Target, an ANR family transcriptional regulator from Pasteurellaceae: MNDELAAISASYAQHNRYQHYAEKAVEAERKGNYKEAQDHWEVAKLSAKKTANRDWAEQRAEFCKRMHNKPF

Starting binder, an antibody Fv: VH: QVQLVQSGAEVKKPGASVKVSCKASGYTFTDYLIEWVRQAPRQGLEWMGEILPKNGVARLNQKFKDRVTMTRDTSTSTVYMELSSLRSEDTAVYYCARFDHDGALDYWGQGTLVTVSS VL: DIVMTQTPLSLSVTPGQPASISCRSSQSLVDSDGDTYLYWYLHKPGQPPQLLIYEASNRASGVPDRFSGSGSGTDFTLKISRVEAEDVGVYYCMQTLKHPITFGGGTKVEIK

This is the structural model for those sequences.
Amino acid sequence: MNDELAAISASYAQHNRYQHYAEKAVEAERKGNYKEAQDHWEVAKLSAKKTANRDWAEQRAEFCKRMHNKPF
Amino acid sequence: QVQLVQSGAEVKKPGASVKVSCKASGYTFTDYLIEWVRQAPRQGLEWMGEILPKNGVARLNQKFKDRVTMTRDTSTSTVYMELSSLRSEDTAVYYCARFDHDGALDYWGQGTLVTVSS
Amino acid sequence: DIVMTQTPLSLSVTPGQPASISCRSSQSLVDSDGDTYLYWYLHKPGQPPQLLIYEASNRASGVPDRFSGSGSGTDFTLKISRVEAEDVGVYYCMQTLKHPITFGGGTKVEIK
């Protein structure tokens, strides 16, 4: 990576707490651990400043709740 | 309005455990993370961890390793922080605080003094 | 961990004079959405910490307008335009961008 790209990368903003919990939730979804995923989406929702992120996390938590509660 | 009321002061010997309670009122208890912060004499503020009361998910400061446990009881709107294997350096005032959506600790409990002495 | 460094460690201020407190973080406190995770608290003797400034520059409800916050990235300042007796205490900066949540070492403000 040349020096210009390195300088641009160093100026980029940090990964926040919403993103951390959302990534944990996505990881749990990929493993089929829908209860764990639901729980992490709920923490992500309450860690989010932006309404769009709160709404997304809420939608994903509801999806994971339904997947967890499936009878099969 | 919003209140966080903590349990009373405690005196403990090294090696014991302490469990501090924090009762919330004036808001929807399950909609906010609760943070735990302590302050040792003549020292600054130190974060211990957080818990979401809705589901009990907690994230703990690794400095305390497995010595700290956080739990809640939604029926009494109360969170708990338990610190085990107490040492003299754990002498501190322990606070609970509410994490708001703007990223601040906006309401704090009155503090609980825990003194560890032999 | 994000290290928060405050200066000075203490201030002795004549009533009515300004005060300025610096907080420097070891990493940027701005996230990918442009939001800043820097907060200022006043800890008065016998009371829990009180939120003064949220997101670097916004006064919390009920906080007098003599308090102002500024800065971005890694360098932040809390200013008190005219220090009053009720402003005595220890001031802390705090970041909540990443775990562990970390605080500056504190700045003690006294009236001389």
């Amino acid at each position: 990576m040349n020096d210009e790209l390195a300088a641009i990368s160093a100026s980029y903003a940090q990964h926040n707490r919403y993103q951390h919990y959302a990534e944990k939730a996505v990881e749990a979804e990929r493993k089929g651990n829908y209860k764990e995923a639901q729980d992490h989406w709920e923490v992500a929702k309450l860690s989010a400043k932006k309404t769009a992120n709160r709404d997304w996390a809420e939608q994903r938590a509801e999806f994971c709740k339904r997947m967890h509660n499936k009878p099969f | 309005q919003v209140q966080l009321v903590q349990s009373g002061a405690e005196v403990k010997k090294p090696g014991a455990s302490v469990k501090v309670s924090c009762k919330a009122s004036g808001y929807t208890f399950t909609d906010y993370l609760i943070e735990w912060v302590r302050q040792a004499p003549r020292q600054g503020l130190e974060w211990m961890g957080e818990i979401l009361p809705k589901n009990g998910v907690a994230r703990l400061n690794q400095k305390f390793k497995d010595r700290v446990t956080m739990t809640r009881d939604t029926s009494t709107s109360t969170v708990y922080m338990e610190l085990s294997s107490l040492r003299s350096e754990d002498t501190a005032v322990y606070y609970c605080a509410r994490f708001d959506h703007d990223g601040a600790l906006d309401y704090w409990g009155q503090g609980t003094l825990v003194t560890v002495s032999s | 961990d994000i290290v928060m460094t405050q200066t000075p460690l203490s201030l002795s201020v004549t009533p009515g004079q300004p005060a300025s407190i610096s907080c420097r973080s070891s990493q940027s406190l701005v996230d990918s959405d442009g939001d800043t995770y820097l907060y200022w608290y006043l800890h008065k003797p016998g009371q829990p910490p009180q939120l003064l400034i949220y997101e670097a520059s916004n006064r919390a409800s009920g906080v007098p307008d003599r308090f102002s916050g500024s800065g971005s990235g890694t360098d932040f300042t809390l200013k008190i335009s005219r220090v009053e007796a009720e402003d005595v205490g220890v001031y802390y900066c705090m970041q909540t961008l990443k775990h562990p949540i970390t605080f500056g070492g504190g700045t003690k403000v006294e009236i001389k």

The site is largely helical, combining the target's stretch around R17 and Y21 with another from D39 to K50. In the starting design, target R17 forms salt bridges with VH E35 and VH E50 and lies against VH F99. CDR-H2 covers target D39, E42, V43 and L46, while acidic and aromatic VL residues meet the target loop bearing K49 and K50.

Numbering runs sequentially along each chain. Binder residues are marked VH or VL, and unmarked residues belong to the target. All structures and binding outcomes here come from computational prediction, not measurement.

## Round 1: VL 31

Q: Is VL D31→Y predicted to be an improvement on the starting design?

A: No, the two are roughly equal. Tyrosine in this CDR-L1 position rests against N16 and hydrogen-bonds to it, just as aspartate does. Nearby, K49 trades hydrogen bonds with VL Y39 and the VH D102 backbone for a salt bridge with VL D35, shifts that may cancel out. The starting design stays.

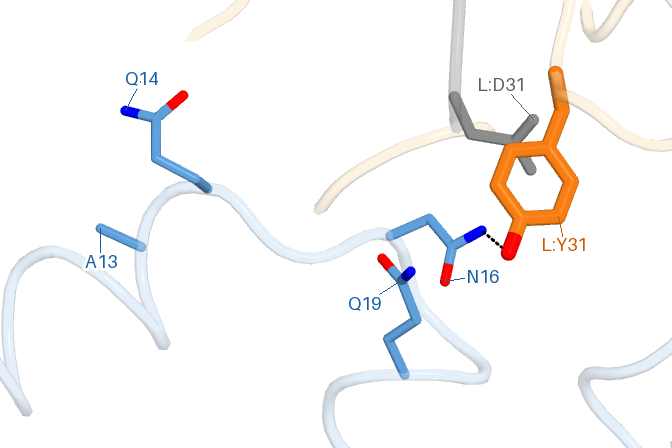
VL D31→Y beside target A13, Q14, N16 and Q19, with the old side chain gray, the new one orange and target residues blue. In every panel, a dashed line is a polar contact in that particular model; the text counts only contacts that most of the models share.

## Round 2: VH 101

Q: What is the expected binding outcome of VH H101→R?

A: Probably improved binding. The CDR-H3 histidine only grazes L46, A48, K49 and R54. Arginine brings a positive charge close to R54, which would ordinarily be unfavorable, so the contacts do not explain the gain. The change is carried forward.

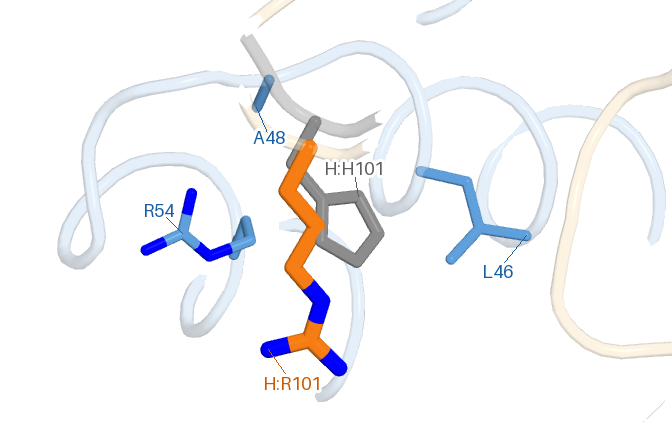
VH H101→R with target L46, A48 and R54.

## Round 3: VH 99

Q: What's the likely effect of VH F99→T on the best design so far?

A: A predicted loss in binding. Phenylalanine in CDR-H3 presses against R17, whereas threonine hardly reaches it. VL L97 also loses its backbone hydrogen bond with R17, and VL H99 its packing against Y21. An aromatic ring offers arginine a broad, flat surface that a small polar side chain probably cannot replace. VH F99 stays.

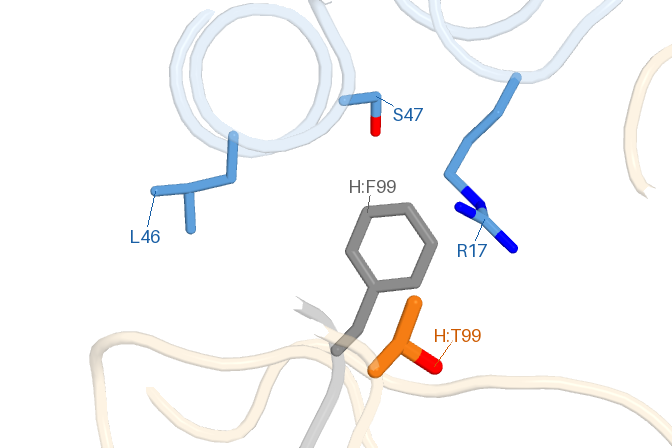
VH F99→T with target R17, L46 and S47.

## Round 4: VH 33

Q: Imagine a binder that differs from the best design so far only by VH L33→T. How would its affinity compare?

A: Its predicted affinity is lower. Leucine in CDR-H1 makes a hydrophobic contact with V43. Threonine gives that up and hydrogen-bonds to R17, which loses its hydrogen bond with VL H99. Exchanging polar partners for R17 apparently does not repay the lost packing, and the change is dropped.

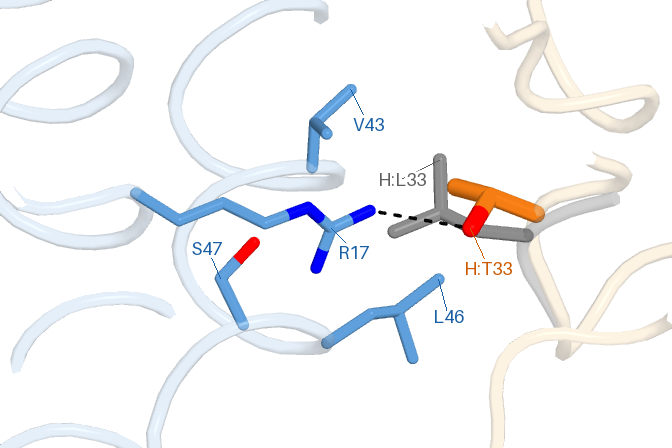
VH L33→T with target R17, V43, L46 and S47.

## Round 5: VH 99

Q: Is VH F99→N predicted to improve on the best design so far?

A: No, it is a step backward. Like threonine, asparagine makes little contact with R17. The variant falls behind even though VH R101 no longer sits near the like charge of R54, which again suggests that the missing ring matters. Phenylalanine is kept.

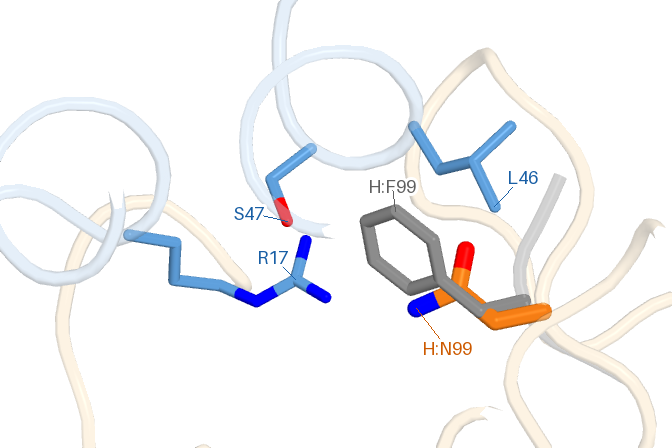
VH F99→N with target R17, L46 and S47.

## Round 6: VL 37

Q: What binding outcome is expected from VL Y37→L?

A: Probably diminished binding. Either CDR-L1 side chain lies against K49, but with leucine, K49 loses its hydrogen bonds to VL Y39 and the VH D102 backbone and gains a salt bridge with VL D35. The same exchange comes without a penalty in round 1, so the cause may instead be that tyrosine's ring supports the long lysine side chain better. VL Y37 stays.

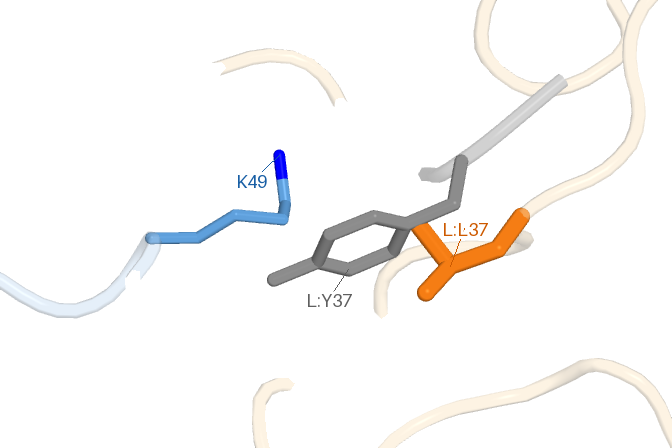
VL Y37→L with target K49.

## Round 7: VH 50

Q: What's the likely effect of VH E50→D?

A: No real change in predicted binding. The shorter acid in CDR-H2 keeps the salt bridge with R17 but loses the hydrogen bond to Y21. Among other shifts, VH L33 parts from V43, while hydrogen bonds form between VH R101 and T51 and between the backbones of VL V30 and Q14. Negative charge seems to matter more here than length. With no advantage to aspartate, VH E50 remains.

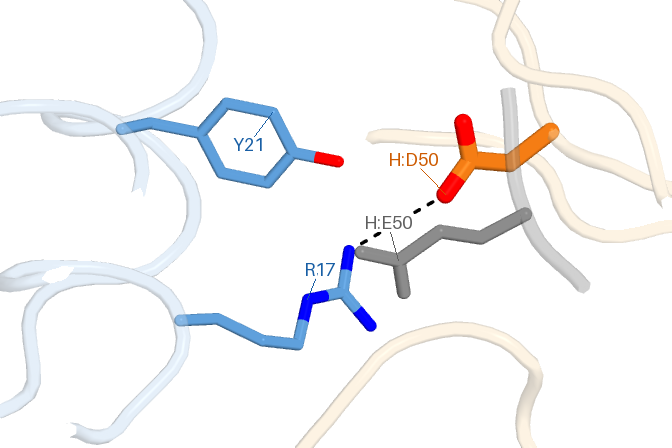
VH E50→D with target R17 and Y21.

## Round 8: VH 101

Q: Suppose the only change to the best design so far is VH R101→P. How would affinity compare?

A: It is predicted to be higher. Proline removes the positive charge beside R54, nestles against S47 and A48, and hydrogen-bonds to K49 through its backbone. Backbone hydrogen bonds from VH D102 to K49 and from VL L97 to R17 are lost. A compact, uncharged residue seems to fit where this target helix ends, and proline's rigidity may also steady CDR-H3. This becomes the best design so far.

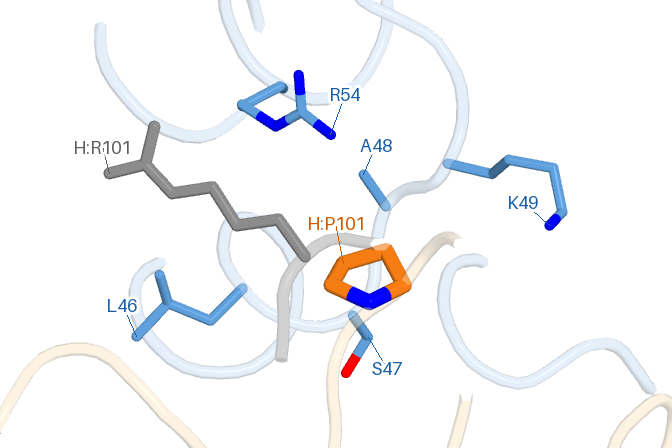
VH R101→P with target L46, S47, A48, K49 and R54.

## Round 9: VH 99

Q: With VH P101 in place, is VH F99→T predicted to be an improvement?

A: No, it is a setback. Close contact with R17 again fades at this position, and VH P101 loses its packing against S47 and A48. VH L33 now leans on R17, apparently without making up the difference. The phenylalanine may help position the rest of its loop, and it is retained.

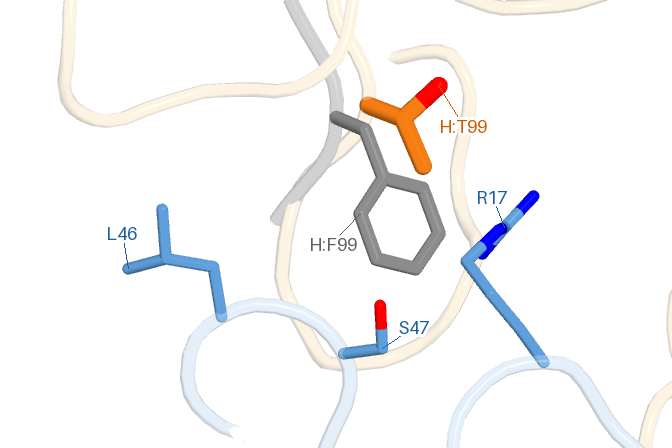
VH F99→T with target R17, L46 and S47.

## Round 10: VL 98

Q: What is the expected outcome of VL K98→S?

A: Probably stronger binding. The CDR-L3 lysine only brushes H15, while serine sits against N16. A small, neutral side chain may settle more easily here, and shedding a positive charge may suit a site with several basic residues. The change is carried forward alongside VH P101.

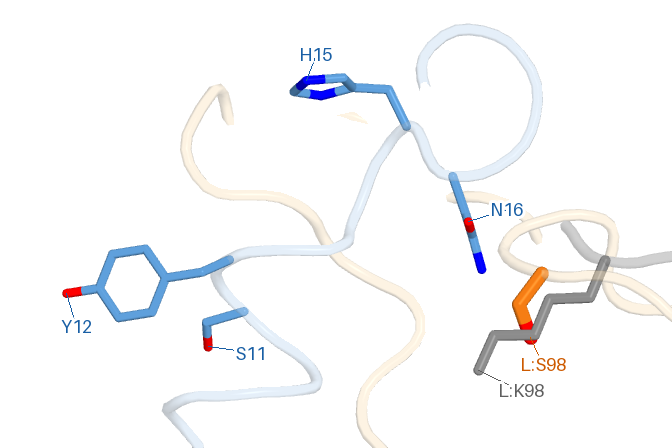
VL K98→S with target S11, Y12, H15 and N16.

## Round 11: VH 101

Q: What's the likely effect of VH P101→R now that VL S98 is present?

A: A loss in binding is predicted. Arginine lies against R54, pairing like charges, and proline's contacts with S47, A48 and K49 disappear. VL D31 and VL D35 also lose the salt bridges they have by now formed with K50. Backbone hydrogen bonds gained elsewhere, to K49 and R17, do not appear to compensate. The result agrees with round 8, and proline stays.

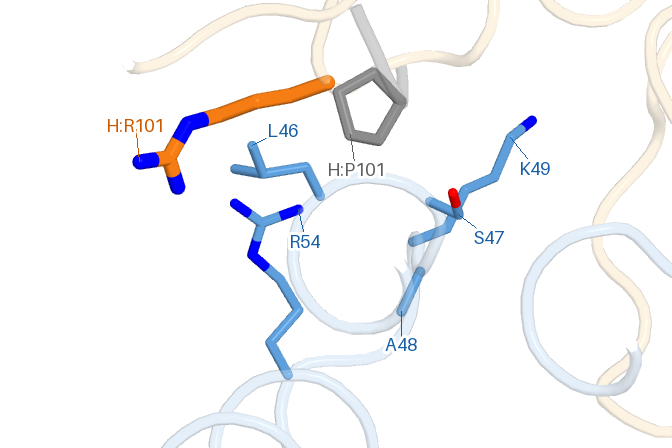
VH P101→R with target L46, S47, A48, K49 and R54.

## Round 12: VL 30

Q: Picture the best design so far with only VL V30→A added. How would its affinity compare?

A: Predicted affinity is roughly unchanged. The valine's backbone in CDR-L1 hydrogen-bonds to Q14, whereas alanine has no consistent contact with the target. That bond therefore seems to contribute little. Valine is left in place.

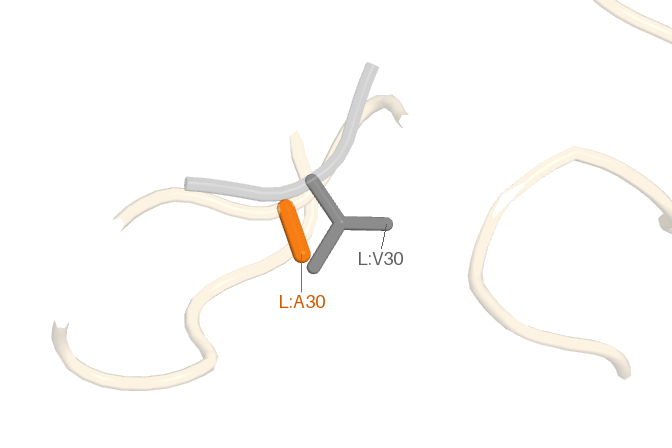
VL V30→A, with no target residue near enough to be drawn.

## Round 13: VL 101

Q: Is VL I101→Y predicted to bind better than the best design so far?

A: No, it is a step backward. Isoleucine in CDR-L3 scarcely meets R17, and tyrosine does pack against it. However, VL H99 loses its own packing there, and the salt bridges from VH K54 to E42 and from VL D31 to K50 break, although VH R59 gains a hydrogen bond to H20. The larger ring may crowd an already occupied pocket. The change is set aside.

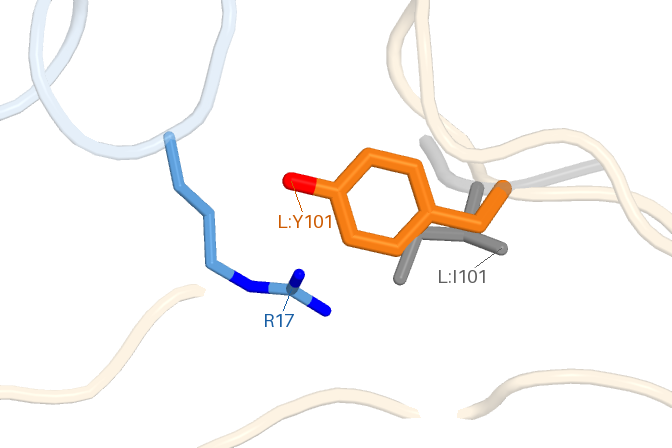
VL I101→Y with target R17.

## Round 14: VH 35

Q: What is the expected binding outcome of VH E35→R?

A: Probably greatly diminished binding. Glutamate in CDR-H1 forms a salt bridge with R17. The variant cannot be placed reliably on the target, so its contacts are unknown, but reversing the charge plausibly turns attraction into repulsion while adding bulk. VH E35 is kept.

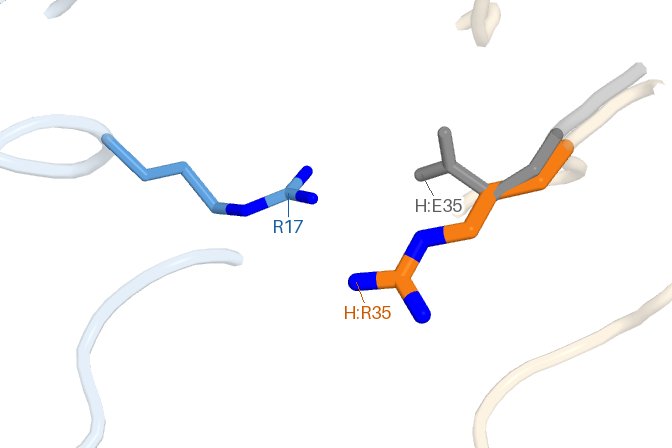
VH E35→R laid onto the earlier design's pose, with target R17.

## Round 15: VH 99

Q: What's the likely effect of VH F99→T with both VH P101 and VL S98 present?

A: A large predicted loss in binding. Threonine again falls short of R17, VH P101 comes away from S47 and A48, and VL D31 loses its salt bridge with K50. New packing by VH L33 and VH E50 against R17, and by VH V57 against Y21, does not appear to replace the ring. The change is dropped.

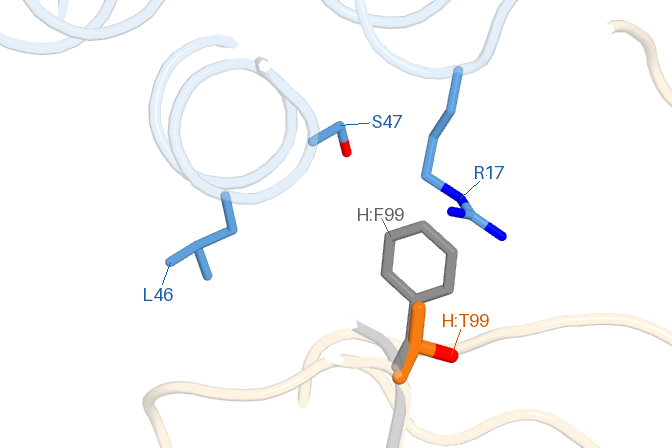
VH F99→T with target R17, L46 and S47.

## The best design and what the target favors

The best design overall, from round 10: VH: QVQLVQSGAEVKKPGASVKVSCKASGYTFTDYLIEWVRQAPRQGLEWMGEILPKNGVARLNQKFKDRVTMTRDTSTSTVYMELSSLRSEDTAVYYCARFDPDGALDYWGQGTLVTVSS VL: DIVMTQTPLSLSVTPGQPASISCRSSQSLVDSDGDTYLYWYLHKPGQPPQLLIYEASNRASGVPDRFSGSGSGTDFTLKISRVEAEDVGVYYCMQTLSHPITFGGGTKVEIK

It differs from the start by VH H101→P / VL K98→S. It is predicted to bind far better than the start, and its interface is modelled with confidence.

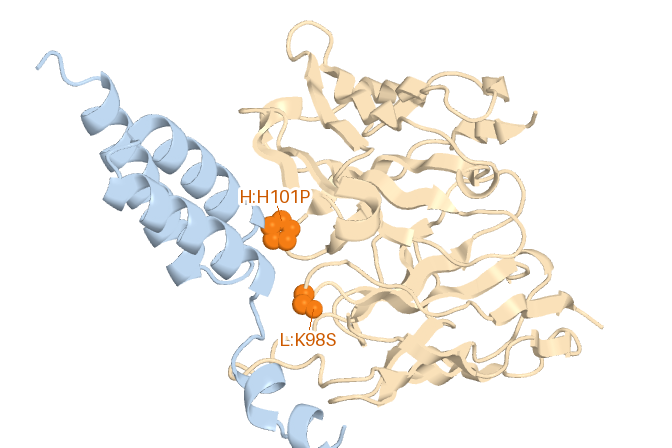
The whole final complex, with the target pale blue, the binder pale orange and the side chains that differ from the start as orange spheres.

Above all, the predictions favor an acidic and aromatic pocket for target R17: glutamate at VH 35, either glutamate or aspartate at VH 50, and phenylalanine at VH 99. Beside it, they prefer hydrophobic leucine at VH 33 against V43, and a small, neutral serine at VL 98 against N16.

Along target S47 to K50, they favor compact proline at VH 101 and aromatic tyrosine at VL 37. In the final model, VL E55 pairs with K49, and VL D31, VL D33 and VL D35 pair with K50, though no round isolates the worth of these salt bridges. VL 30 tolerates alanine, and VL 31 tolerates tyrosine in the starting design.

The predictions argue most strongly against arginine at VH 35 and small polar residues at VH 99. They also disfavor threonine at VH 33, leucine at VL 37, a bulky tyrosine at VL 101, and a return to arginine or histidine at VH 101.